Student: Which surface does this nanobody cover on its target, a bacterial addiction module antitoxin? Here are the starting sequences.

Target: MPYDLRVDRQVIKDVGHLDPKIFRQVVTRILELGQNPRPHDSEELKAYRDPKVPGRKGFRADQGEYRVLYTVDEARKVVIVFRVAHRHEVYRVT

Binder: QVQLQESGGGLVQPGGSLRLSCAASGRTFGILIASWFRQAPGKEREFVAVASWIRDLPFYADSVQGRFTVSRDDAKNTVYLQMNSLKPEDTAVYYCAILAAGGSGNSAAYWGQGTQVTVSS

Tutor: It covers two helical stretches, the loop between them and a strand near the target's N-terminus. The structures and binding outcomes here are all computed, with no experiment behind them. Numbering is sequential along each chain, without an antibody scheme. Each design is compared with its parent, the best so far.

Student: What happens to affinity with Leu57Phe/Phe59Arg in the binder's CDR2?

Tutor: Predicted affinity falls. Position 57 still touches target Pro20. Phe59 lies against target Pro20, Lys21 and Arg24, whereas Arg59 loses Lys21 and brings a positive charge to an already positive patch, a possible cause.

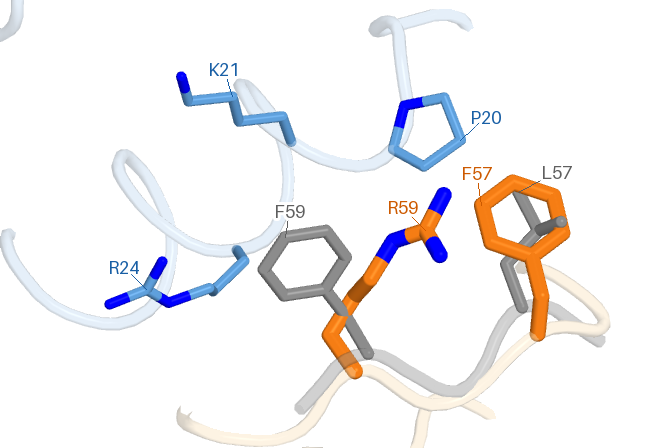
Leu57Phe/Phe59Arg near target Pro20, Lys21 and Arg24, with old side chains gray, new ones orange and target residues blue. In every panel, a dashed line is a polar contact in that particular model; a bond that most other predictions lack is treated as absent in the text.

Student: If Leu57Phe were the only difference, would binding remain the same?

Tutor: Yes, it is predicted to stay about the same. Either hydrophobic side chain rests on target Pro20, which points to Arg59 as the likely problem in the pair.

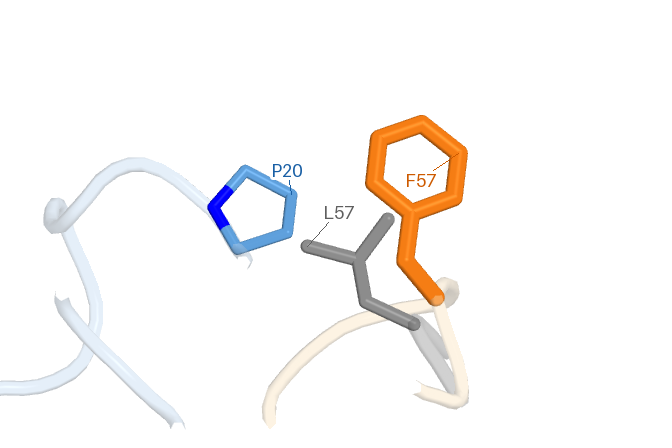
Leu57Phe beside target Pro20.

Student: Where does Ala108Tyr, in CDR3, land relative to the parent?

Tutor: Above it in predicted binding. Alanine only grazes target Leu5 and Arg6, while tyrosine lies against Arg6, plausibly because a ring suits arginine's long chain and flat tip. Binder Gly105 also gains a backbone hydrogen bond with target Arg9. This becomes the parent.

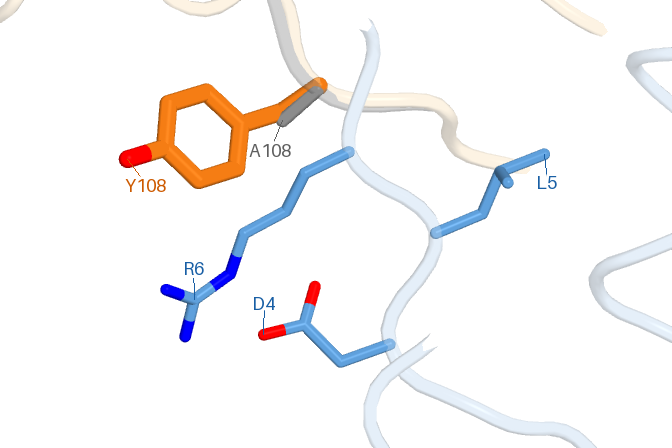
Ala108Tyr with target Asp4, Leu5 and Arg6.

Student: Would Asn106Glu, in the same loop, disrupt binding?

Tutor: No, modelled binding looks undisturbed. Asparagine only brushes the target from Arg6 to Arg9. Glutamate sits near the like charge of target Asp8, apparently at little cost. The parent stays.

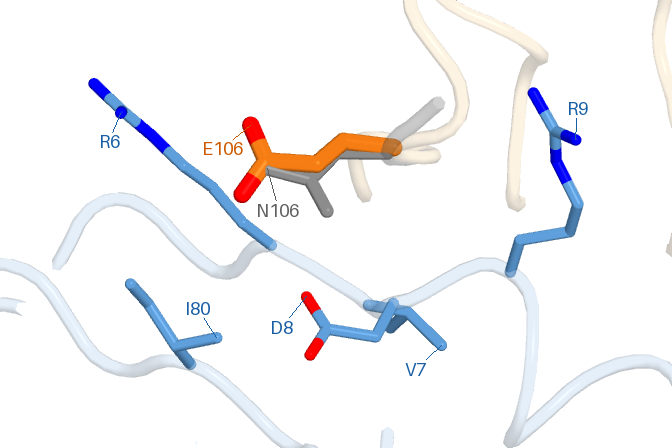
Asn106Glu near target Arg6, Val7, Asp8 and Arg9.

Student: What consequence does Ser107Ile have, next door?

Tutor: Predicted binding becomes stronger. Isoleucine keeps serine's backbone hydrogen bond with target Val7 and adds packing against Val7, Arg9 and Ile12, probably covering nonpolar surface that serine cannot. Binder Val50 also picks up target Phe23. The substitution is carried forward.

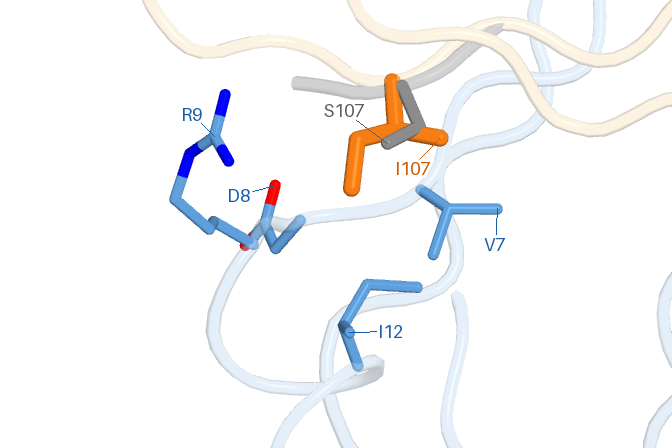
Ser107Ile among target Val7, Asp8, Arg9 and Ile12.

Student: What happens to affinity with Arg55Asp in CDR2?

Tutor: Predicted affinity falls sharply. Arginine hydrogen-bonds to the backbone of target Val15, Gly16 and Leu18 and touches Gly16 and Phe23. Aspartate hardly reaches Gly16, and binder Val50 loses Phe23. A negative charge probably sits badly near the backbone carbonyl oxygens at this helix end.

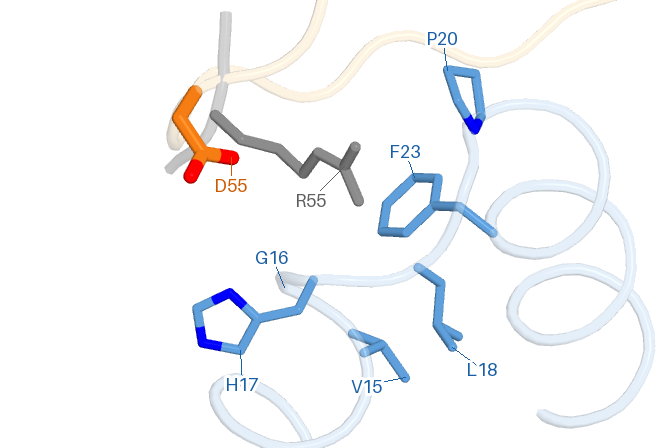
Arg55Asp with target Val15, Gly16, Leu18 and Phe23.

Student: Would binding remain the same with Leu99Tyr in CDR3?

Tutor: No, it is predicted to decrease greatly. Both residues touch target Leu31, but with tyrosine the binder shifts. Its Ile33 loses target Phe23 and Val27, and its Phe37 loses Thr28. New contacts, binder Phe37 with target Gln35 and binder Phe59 with target Val27, do not compensate. The ring seems too bulky here.

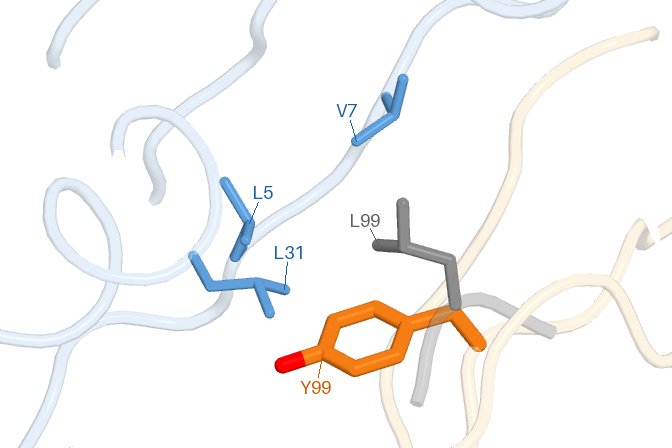
Leu99Tyr near target Leu5, Val7 and Leu31.

Student: Where does Asn106Glu land now that the parent carries Ile107?

Tutor: On par in predicted binding. Asparagine skims target Val7 and glutamate skims Arg6, so neither seems to contribute much. Asparagine stays.

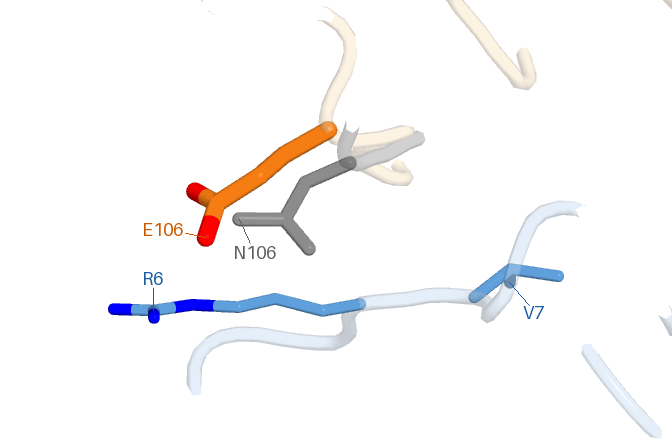
Asn106Glu beside target Arg6 and Val7.

Student: Would Ile54Leu in CDR2 disrupt binding?

Tutor: No, predicted binding is about the same. Both isomers rest on target Ile12, suggesting that this hydrophobic contact tolerates either branching pattern. The parent is kept.

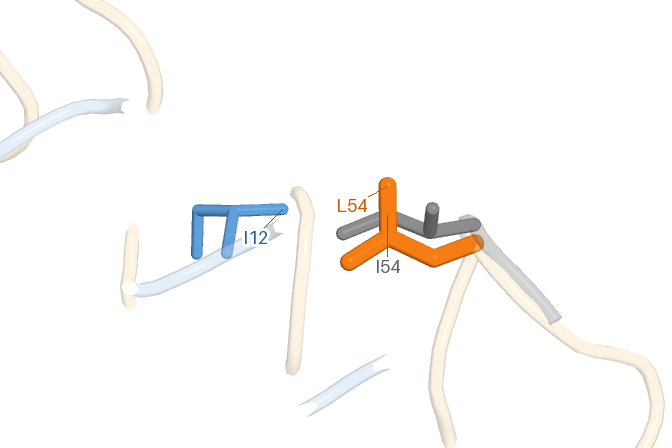
Ile54Leu against target Ile12.

Student: What consequence does Ile33Gly in CDR1 have?

Tutor: Predicted binding becomes much weaker. Isoleucine sits against target Phe23 and Val27, and with glycine no reliable binding arrangement emerges. Removing the side chain likely leaves a hydrophobic cavity and may loosen the loop.

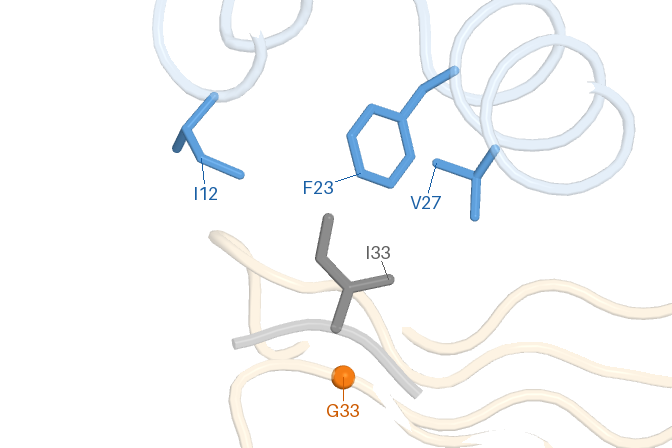
Ile33Gly with target Ile12, Phe23 and Val27.

Student: What happens to affinity with Pro58Thr/Leu99Ile, in CDR2 and CDR3?

Tutor: Predicted affinity rises, making this the parent. Neither residue at 58 holds a lasting target contact, and isoleucine at 99 touches target Leu31 as leucine does. Elsewhere, binder Leu57 gains target Phe23, and binder Asn106 hydrogen-bonds to target Arg6. The loops may settle differently, but neither substitution can be credited alone.

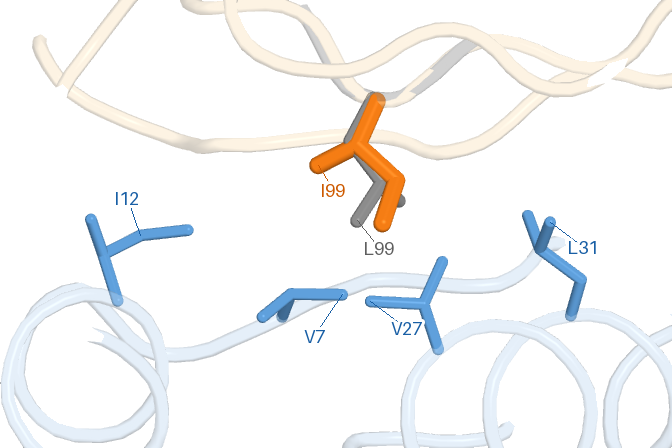
Leu99Ile among target Val7, Ile12, Val27 and Leu31.

Student: Would binding remain the same with Ala109Leu in CDR3?

Tutor: No, it is predicted to decrease greatly. Leucine keeps alanine's backbone hydrogen bond and packing with target Leu5, and also reaches Leu31, while binder Asn106 loses its bond to target Arg6. The contacts alone hardly explain so large a drop; crowding between the target's strand and helix is one possibility.

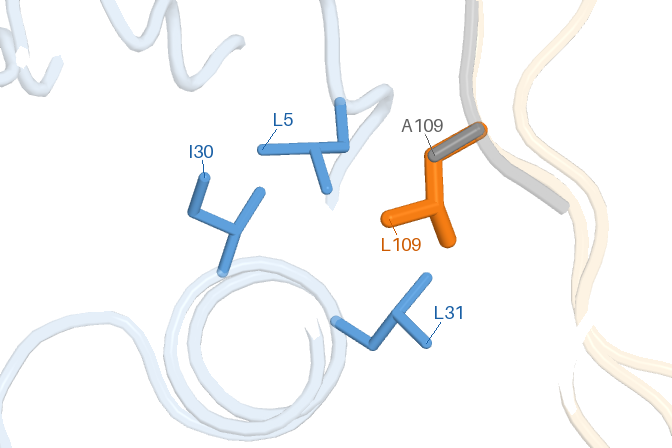
Ala109Leu near target Leu5, Ile30 and Leu31.

Student: Where does Ile98Thr, also in CDR3, land?

Tutor: On par with the parent in predicted binding, so it is not adopted. Both residues make only glancing contact with target Leu31. Binder Asn106 again loses its bond to target Arg6, so that bond appears dispensable.

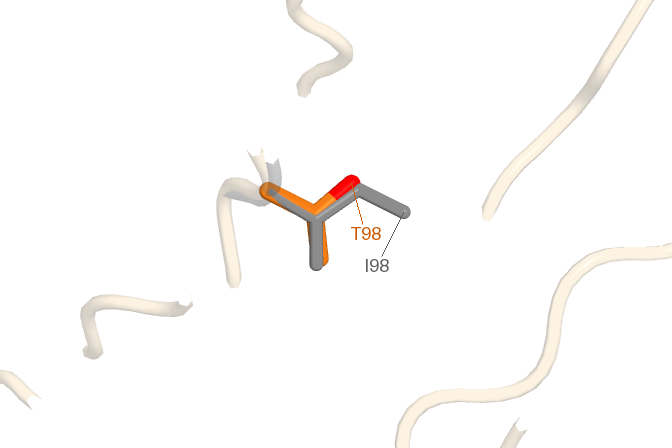
Ile98Thr, with no target residue close enough to be drawn.

Student: Would Ala109Trp disrupt binding?

Tutor: Yes, predicted binding is severely disrupted. Alanine fits against target Leu5 and pairs with its backbone, but tryptophan yields no dependable placement of the binder. Together with leucine, this suggests room for only a small side chain.

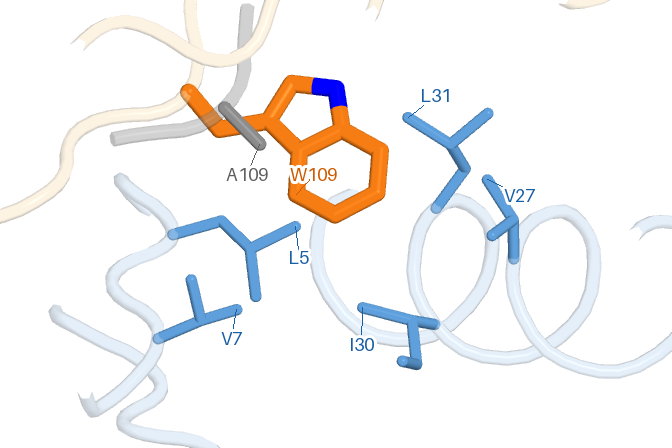
Ala109Trp with target Leu5, Val7, Val27, Ile30 and Leu31.

Student: What consequence does Phe59Tyr in CDR2 have?

Tutor: Essentially none for predicted binding. Either ring covers target Pro20, Lys21 and Arg24, so the hydroxyl seems to add little. The bond from binder Asn106 to target Arg6 drops out, and the parent stays.

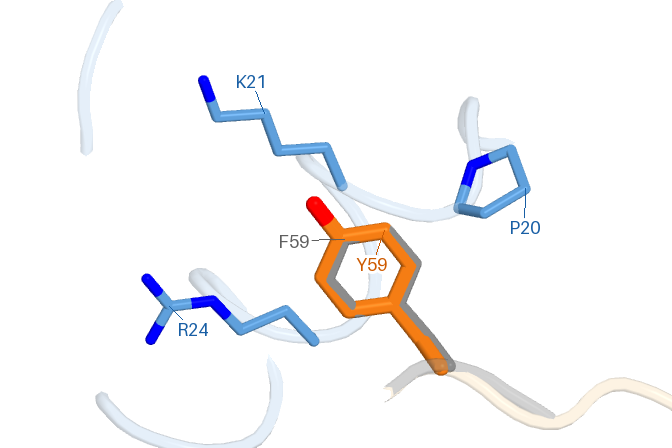
Phe59Tyr against target Pro20, Lys21 and Arg24.

Student: What happens to affinity with Arg55Thr?

Tutor: Predicted affinity holds steady. Threonine keeps the contact with target Gly16 but none of arginine's hydrogen bonds to the backbone, and binder Ile33 loses target Val27. Those bonds therefore seem optional, and aspartate's penalty more likely comes from its charge. Arginine is retained.

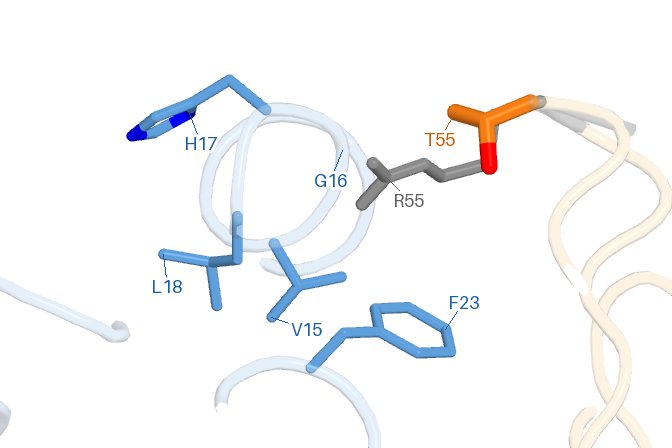
Arg55Thr near target Val15, Gly16, His17 and Leu18.

Student: Would binding remain the same with Arg55Leu/Leu57Tyr?

Tutor: No, it is predicted to decrease. Leu55 gives up the hydrogen bonds and rests on target Gly16 and Phe23, while Tyr57 keeps leucine's contacts with Pro20 and Phe23. Binder Asn106 loses its bond to target Arg6. Similar losses are tolerated with threonine at 55, so the contacts leave the drop unexplained, and neither substitution can be blamed alone.

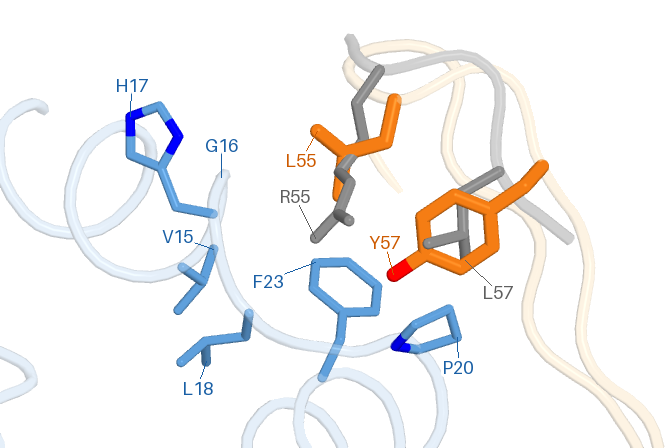
Arg55Leu/Leu57Tyr with target Gly16, Leu18, Pro20 and Phe23.

Student: Which design is best overall?

Tutor: The one carrying Pro58Thr/Leu99Ile/Ser107Ile/Ala108Tyr. It is predicted to bind far better than the start, with a confidently modelled interface.

Its sequence: QVQLQESGGGLVQPGGSLRLSCAASGRTFGILIASWFRQAPGKEREFVAVASWIRDLTFYADSVQGRFTVSRDDAKNTVYLQMNSLKPEDTAVYYCAIIAAGGSGNIYAYWGQGTQVTVSS

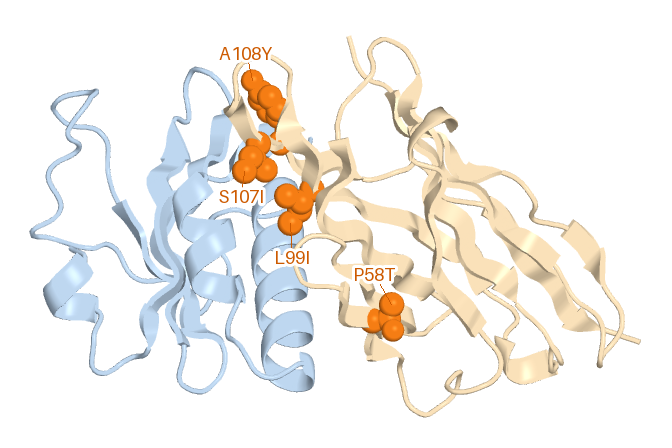
The final complex, with the target pale blue, the binder pale orange and side chains that differ from the start as orange spheres.

Student: So what does this target want from a binder?

Tutor: The predictions favor a CDR3 that pairs with the target's strand, through the backbones of binder 107 and 109 with target Val7 and Leu5. Along it they favor hydrophobic isoleucine at 107, reaching toward target Ile12, tyrosine at 108 against target Arg6, and small alanine at 109.

On the helices, they favor binder Ile33 against target Phe23 and Val27, an aliphatic residue at 99 against Leu31, and an aromatic ring at 59 across Pro20, Lys21 and Arg24. Isoleucine at 99 is supported only together with Thr58. The binder's framework adds Phe37 and Trp111 against target Leu31 and Phe47 against Arg24, though none of these is varied.

Binder positions 54, 57, 98 and 106 tolerate some change, and 55 accepts arginine or threonine. The predictions argue against aspartate at 55, glycine at 33, tyrosine at 99, bulk at 109, the Leu55 and Tyr57 combination and, probably, arginine at 59.